# Reading the interface between a minibinder and a RelE/ParE toxin

The target was a type II toxin-antitoxin system RelE/ParE family toxin from Methanomicrobia: MYNVLINKDAQKYVDSLTEKSKRQVKKKLEMLKDNPHPGRADKKKLQLPNYDLFWMHVSRSYTIFYRIYEEEKTVKVLDIMTIEEAHKKYGML

The starting design was a 63-residue minibinder: EEEVRRAAASWSEEDKAYARGIWPAVRHLVENHPDVQGMSGRRRREVLRTLAAWARYLGVPPQ

Here is the predicted structure of the unmutated complex.
Amino acid sequence: MYNVLINKDAQKYVDSLTEKSKRQVKKKLEMLKDNPHPGRADKKKLQLPNYDLFWMHVSRSYTIFYRIYEEEKTVKVLDIMTIEEAHKKYGML
Amino acid sequence: EEEVRRAAASWSEEDKAYARGIWPAVRHLVENHPDVQGMSGRRRREVLRTLAAWARYLGVPPQ
């Protein structure tokens, strides 16, 4: 079982969601404790040299970005956002 | 390039389209992560080169 760590900004984002969305996101975060590695559907790995980035879908709305530190059995959640938010926040360079 | 094709062998067209949609966040979370910024210049350039190869494979416009 993995420890799932979430930074303050990501936690504030979750706390700001509607109760329904908050429940959906928290349910998916609990799944990371059991198995953060991609299987079939909702989790993906972007493989880079010595840096793997993962993401997971929540209800076709939210994306949870995370990294896995296997030796420490730890998942660190980096950010949570929608596709629209990803484009708005980082797509306007 | 070959490594990206191999790593993405199981990705559906839907998976690729989704990745394109979130790519601005992907780029930010790679380029600005302390684990990447703390790498040697050579290693960091390899990461960024591979990230660009992923973008090309997925059909994401450059920059």

The site centred on the target's strands, where Leu46, Leu48, Leu53, Trp55 and Phe65 offered a hydrophobic surface. Target Lys44 bordered one side, Tyr51 and Arg67 another, and the helical residues Ile83, Ala86 and Tyr90 a third. The binder laid helix 2 across this surface and helix 4 along target residues 46 to 49.

All structures and binding outcomes here were computed, and none was measured. Each step changed the baseline, the best design up to that point, and was compared with it.

## Helix 2 on the hydrophobic strands

Ala8Val + Val26Ile was predicted to leave binding about the same and was not kept. Binder position 8 made no lasting target contact in either form, and Ile26 lay against target Leu53 and Trp55 as valine had. The added carbon found no new partner.

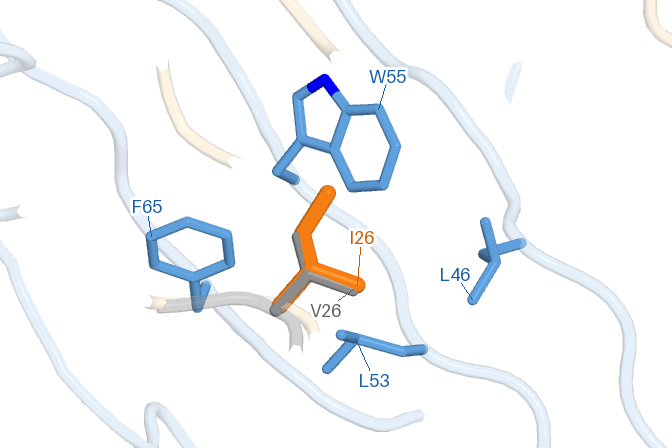
Val26Ile is shown with the old side chain in gray, the new one in orange, and target Leu46, Leu53, Trp55 and Phe65 in blue. Throughout, dashed lines are the polar contacts of just the one model drawn; the description keeps to bonds found in a majority of the models.

Ala25Ile + Val47Trp ranked worse. Binder Ala25 had nestled among target Phe65, Met81 and Tyr90, and isoleucine also reached Asp79 and Ala86. Binder Trp47 left target Leu48 for Tyr51 and hydrogen-bonded to the Pro49 backbone, while binder Leu29 lost its backbone hydrogen bond to target Tyr51. The larger side chains may have displaced their neighbours.

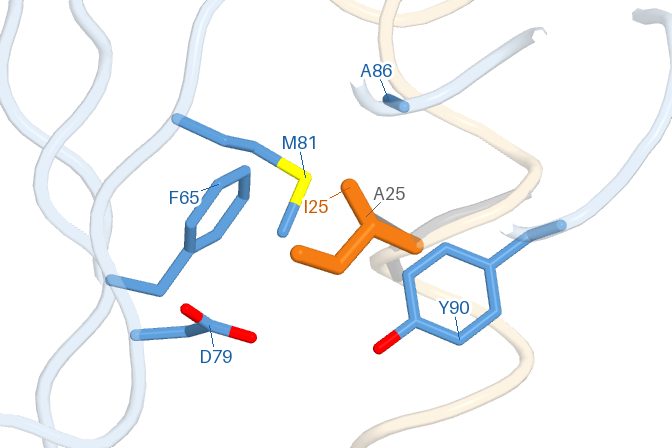
Ala25Ile is shown with target Phe65, Asp79, Met81, Ala86 and Tyr90.

Ile22Phe + Arg27Leu was predicted to be harmless but brought no gain, so the starting design remained the baseline. Binder Phe22 kept target Trp55 and Phe65, exchanging Ile83 for His57 and Thr63, while position 27 stayed off the interface. Losses elsewhere, including the hydrogen bond from binder Tyr18 to target Thr63, may have offset the ring's new packing.

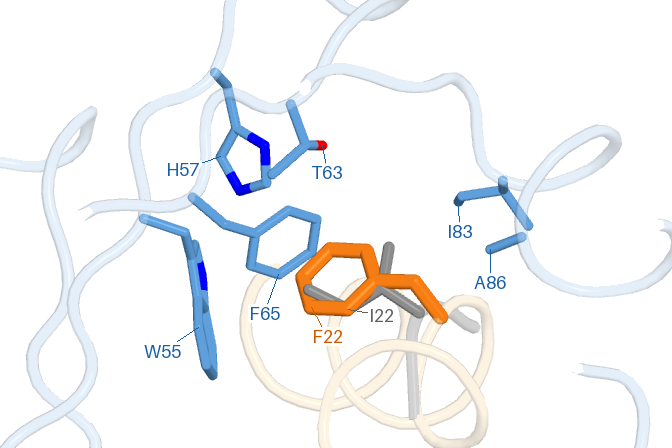
Ile22Phe is shown with target Trp55, His57, Thr63, Phe65 and Ile83.

## The loops at either end of helix 2

His33Asp + Glu46Ala was predicted to improve binding and became the baseline. Binder His33 had rested against target Tyr51, Arg67 and Leu78; the shorter aspartate engaged only Tyr51 but hydrogen-bonded to it, a natural pairing for a carboxylate and a tyrosine. On helix 4, binder Ala46 settled against target Pro49, which glutamate had only grazed. Either the hydrogen bond or the nonpolar contact could explain the gain.

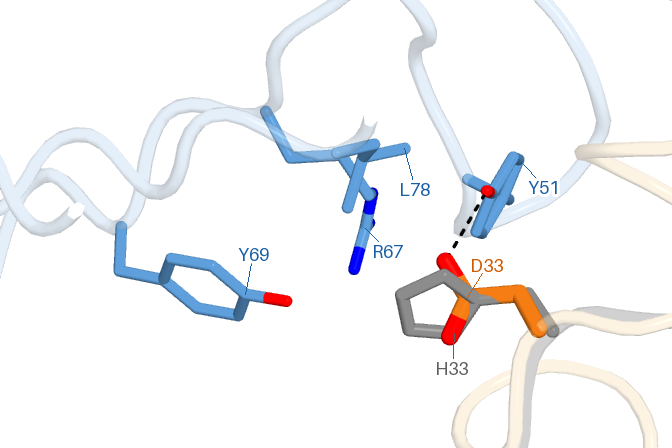
His33Asp is shown with target Tyr51, Arg67, Tyr69 and Leu78.

Glu1Asp + Trp11Tyr ranked better, and both changes joined the baseline. Binder Tyr11 preserved tryptophan's packing against target Lys44 and Trp55 and added a hydrogen bond to the Lys45 backbone. Nearby, binder Ala7 met target Gln47, and binder Ser10 gained a backbone hydrogen bond to target Lys44. Since position 1 had no stable target contact, tyrosine was the likelier contributor, though it was not tested alone.

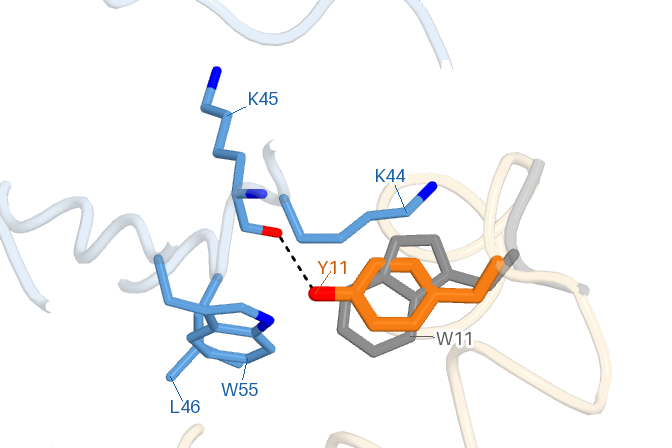
Trp11Tyr is shown with target Lys44, Lys45, Leu46 and Trp55.

## The face of helix 2 and its neighbouring helices

Leu29Arg + Leu51Tyr was disfavored by the calculation. Binder Arg29 formed a salt bridge with target Asp79 and touched Leu53 and Leu78, but gave up leucine's contact with Phe65. The binder's new Tyr51 hardly reached target Leu48, where leucine had packed. The salt bridge apparently did not repay the lost hydrophobic fit.

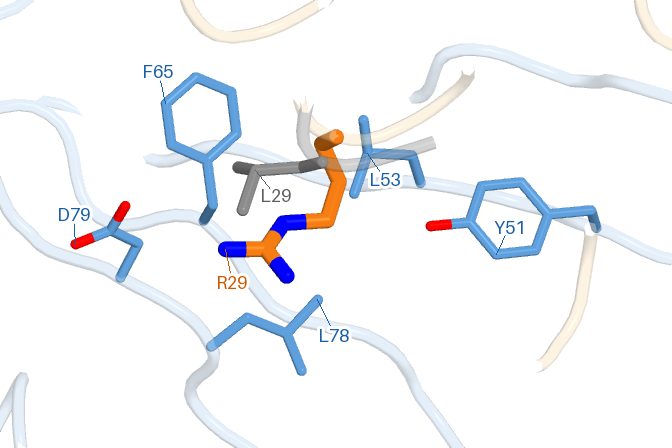
Leu29Arg is shown with target Leu53, Phe65, Leu78 and Asp79.

Ala7Leu + Ile22Ala was predicted to impair binding greatly. Binder position 7 still touched target Gln47. Binder Ile22, however, had covered target Trp55, Thr63 and Phe65, whereas alanine only brushed Phe65 and Ile83. Shortening this central side chain probably left a hydrophobic gap.

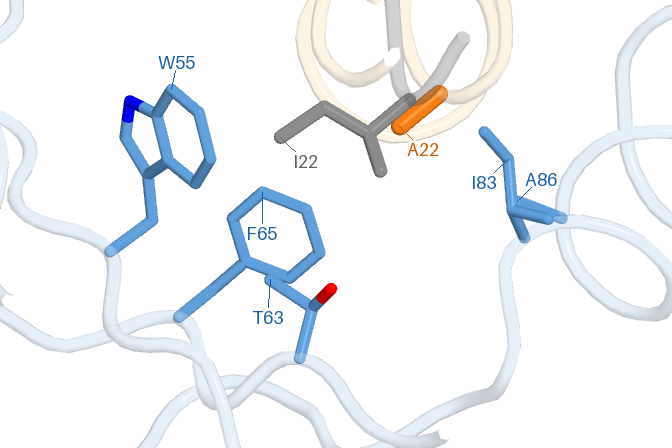
Ile22Ala is shown with target Trp55, Thr63, Phe65 and Ile83.

With Tyr18His + Val36Glu, the design was predicted to bind worse. Binder His18 retained target His57, Thr63 and Ile83 and added a hydrogen bond to His57. Binder Glu36 stayed on target Tyr51 and, along with binder Asp33, formed a salt bridge to target Arg67, while binder Asp35 switched from that arginine to target Lys76. Crowded acids or the smaller ring might have been costly, but the contacts gave no clear cause.

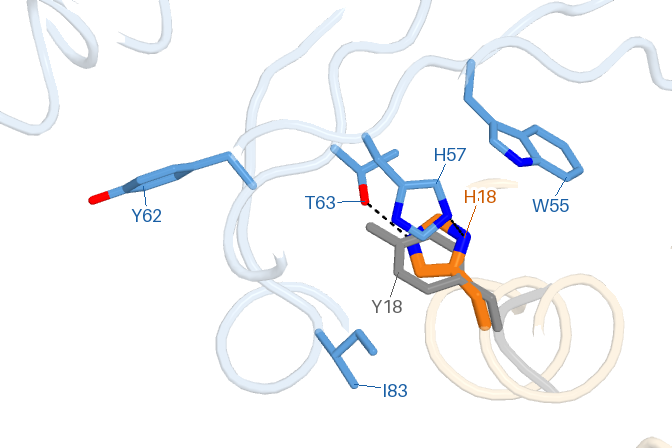
Tyr18His is shown with target His57, Thr63 and Ile83.

Ala25Asn + Ala46Thr ranked far worse. Binder Asn25 kept alanine's partners and added target Ala86, and binder Thr46 remained on target Pro49. No lost contact explained the drop. One possibility is that polar groups gave up water in these nonpolar spots without gaining hydrogen bonds to the target.

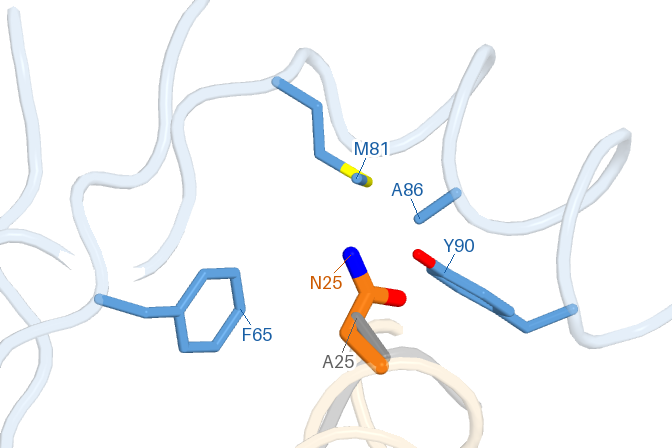
Ala25Asn is shown with target Phe65, Met81, Ala86 and Tyr90.

Ala7Ile + Leu51Phe was predicted to be harmful. Binder Ile7 stayed on target Gln47, and binder Phe51 reached target Leu46 as well as Leu48, but binder Leu29 lost target Asp79. The added bulk may have shifted how the helices sat.

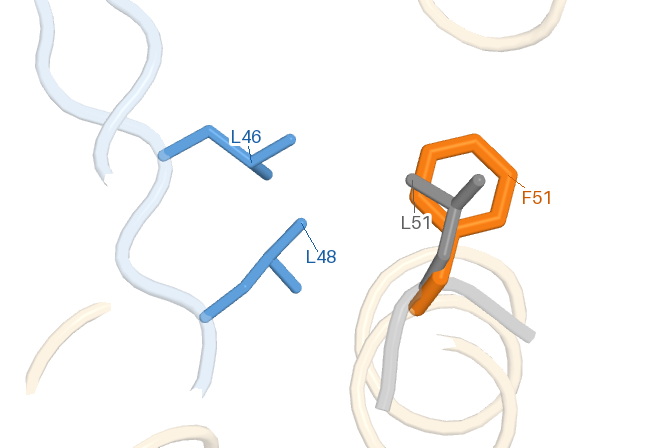
Leu51Phe is shown with target Leu46 and Leu48.

## The rim around target Lys44, Gln47 and Tyr51

The calculation strongly disfavored Tyr11Phe + Asp33Gln. Lacking a hydroxyl, binder Phe11 kept its packing but lost the hydrogen bond to the target Lys45 backbone. Binder Gln33 touched target Tyr51 and Leu78 without aspartate's hydrogen bond. This suggested that one or both polar links mattered.

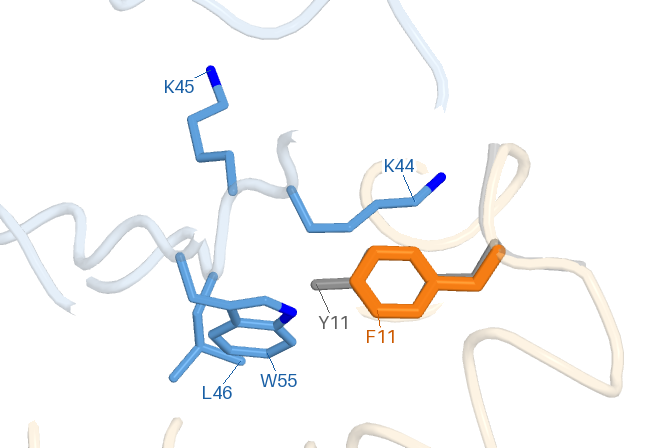
Tyr11Phe is shown with target Lys44, Lys45, Leu46 and Trp55.

Tyr11Trp + Asp33His, which restored two starting residues, ranked worse. Their original packing returned, and their hydrogen bonds to target Lys45 and Tyr51 disappeared. Binder Asp1 and Ala46 were still present, so those two changes were not enough to hold the baseline's rank.

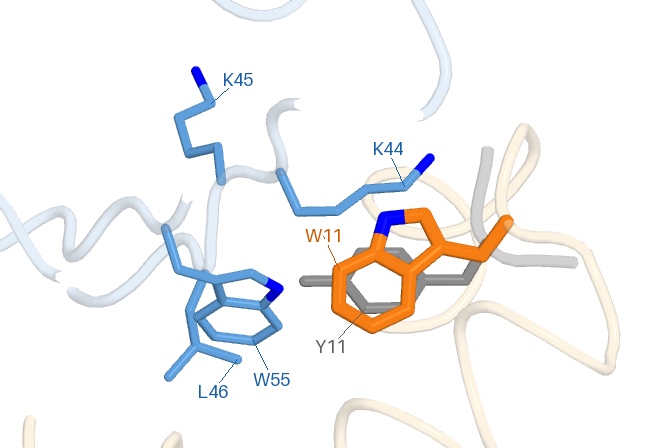
Tyr11Trp is shown with target Lys44, Lys45, Leu46 and Trp55.

Leu29Ala + Trp54Ala was predicted to bind much worse. Binder Ala29 lost target Phe65 and Asp79 and only skimmed Tyr51 and Leu78. Binder Trp54 had both covered target Leu46 and hydrogen-bonded to the Gln47 backbone; alanine left just a faint touch on Leu46. Methyl groups were probably too small to fill one or both places.

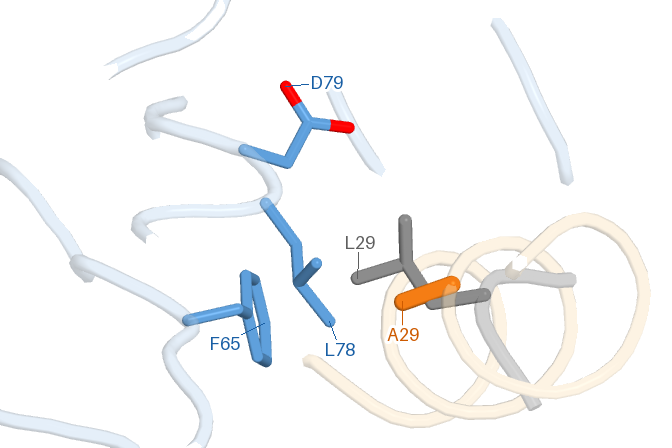
Leu29Ala is shown with target Phe65, Leu78 and Asp79.

Val30Ile + Asp33Asn ranked far worse than the baseline. Binder Ile30 added target Leu53 to valine's partners, Leu48 and Tyr51, and binder Asn33 kept the hydrogen bond to target Tyr51. The contacts did not explain so large a fall, though crowding at position 30 or the loss of negative charge near target Arg67 could have contributed.

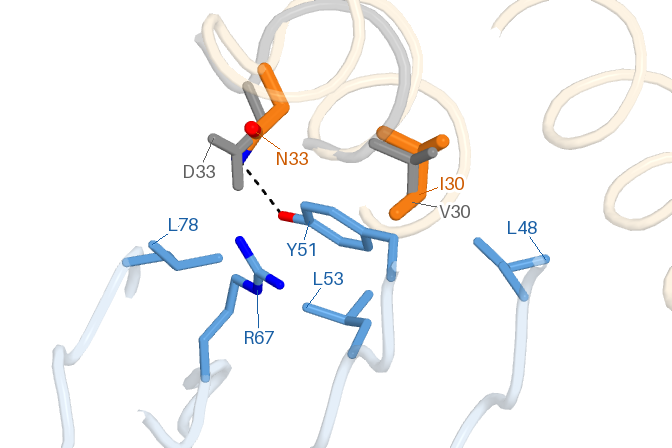
Val30Ile + Asp33Asn is shown with target Leu48, Tyr51, Leu53, Arg67 and Leu78.

## The target's Leu46–Leu48 patch and helical flank

Trp23Tyr + Trp54Met was predicted to impair binding. Both binder tryptophans had leaned on target Leu46. Tyrosine no longer held a target contact, while methionine kept Leu46 but could not donate the hydrogen bond to the Gln47 backbone. The indole rings seemed to supply reach and, at position 54, a useful donor.

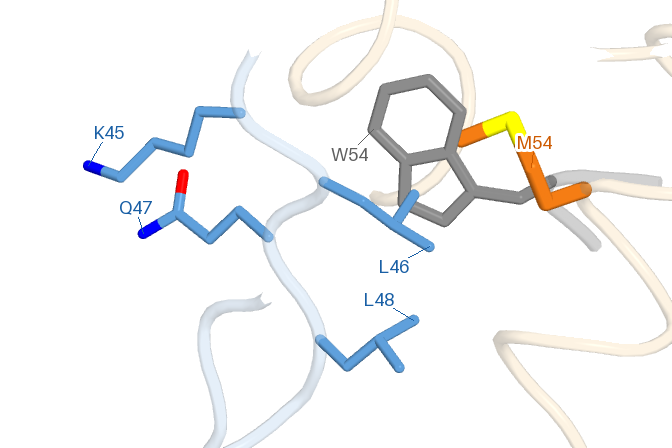
Trp54Met is shown with target Lys45, Leu46, Gln47 and Leu48.

Ala25Ser + Leu51Met ranked worse. Binder Ser25 kept alanine's partners and gained hydrogen bonding to the target Ala86 backbone. Binder Met51 stayed on target Leu48, although binder Val47 lost that contact. The new bonds may not have covered the cost of burying a hydroxyl or ordering a flexible methionine.

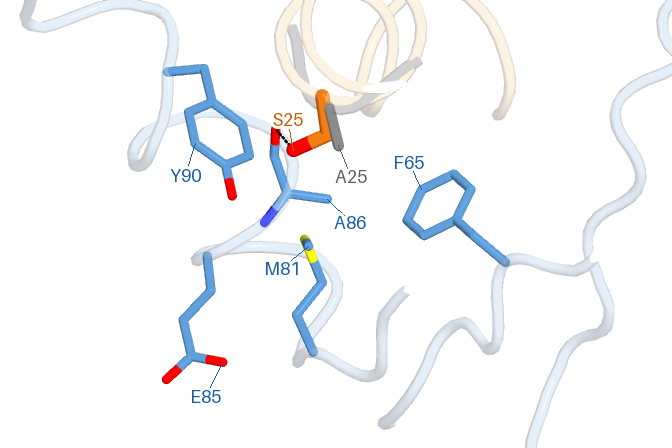
Ala25Ser is shown with target Phe65, Met81, Ala86 and Tyr90.

The calculation disfavored Trp23Met + Leu51Trp. Binder Met23 still reached target Leu46, but binder Trp51 scarcely met target Leu48. On helix 2, Ala25 lost target Phe65, and Val26 moved from target Trp55 to Leu46 and Phe65. A poorly fitting ring at position 51 may have disturbed the surrounding packing.

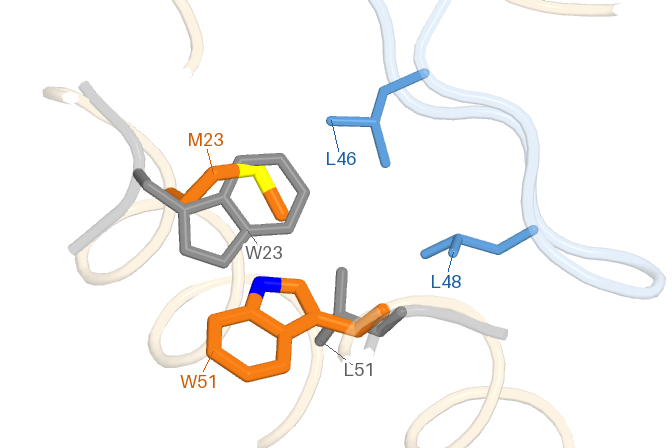
Trp23Met + Leu51Trp is shown with target Leu46 and Leu48.

## The charged edges

Asp15Leu + Val36Asp was predicted to be very harmful. The variant could not be placed reliably on the target, so its contacts were unknown. In the baseline, binder Asp15 formed a salt bridge with target Lys44, and binder Val36 rested on target Tyr51. Removing that charge pair, or adding another acid beside binder Asp33 and Asp35, could have been responsible.

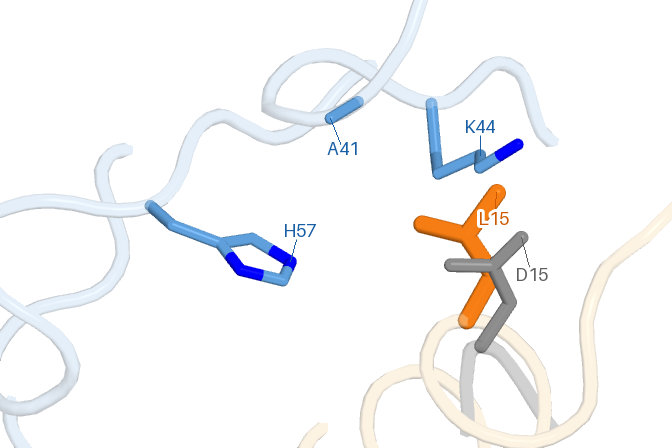
Asp15Leu is shown with target Ala41, Lys44 and His57, with the variant laid onto the baseline's pose.

## The whole interface

The best design carried Glu1Asp + Trp11Tyr + His33Asp + Glu46Ala. It ranked far better than the start, and its interface was predicted with confidence.

Its sequence was: DEEVRRAAASYSEEDKAYARGIWPAVRHLVENDPDVQGMSGRRRRAVLRTLAAWARYLGVPPQ

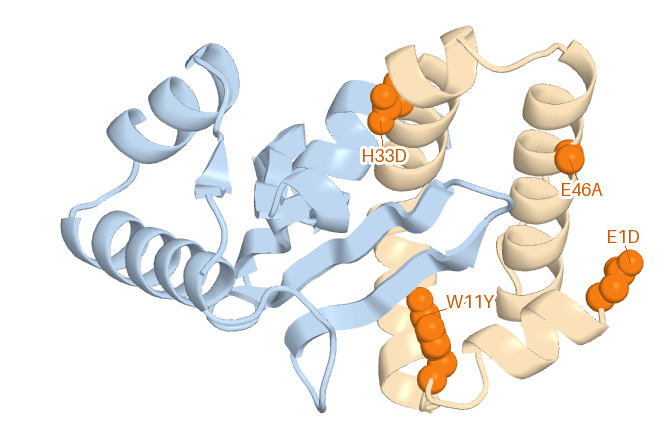
The final complex is shown with the target in pale blue, the binder in pale orange, and side chains that differ from the start as orange spheres.

Because changes came in pairs, the preferences of single positions remain inferences. At the centre, the predictions favored a closely fitted hydrophobic face on the binder: a substantial side chain at 22 over target Trp55 and Phe65, a small alanine at 25, and leucines at 29 and 51 against target Phe65 and Leu48, respectively. They also favored keeping binder Trp23 and Trp54 on target Leu46.

At the rim, they favored specific pairings: binder Tyr11 with the target Lys45 backbone, binder Asp15 with target Lys44, binder Asp33 and Val36 with target Tyr51, and binder Ala46 with target Pro49.

The predictions disfavored designs that cut binder positions 22, 29 or 54 to alanine, put larger or polar residues at 25, replaced Leu51 with an aromatic residue or methionine, neutralized Asp33, or added an acid at 36. Extra contacts and salt bridges were no guarantee of a better rank; the favored changes added hydrogen bonds at the rim while leaving the central hydrophobic residues in place.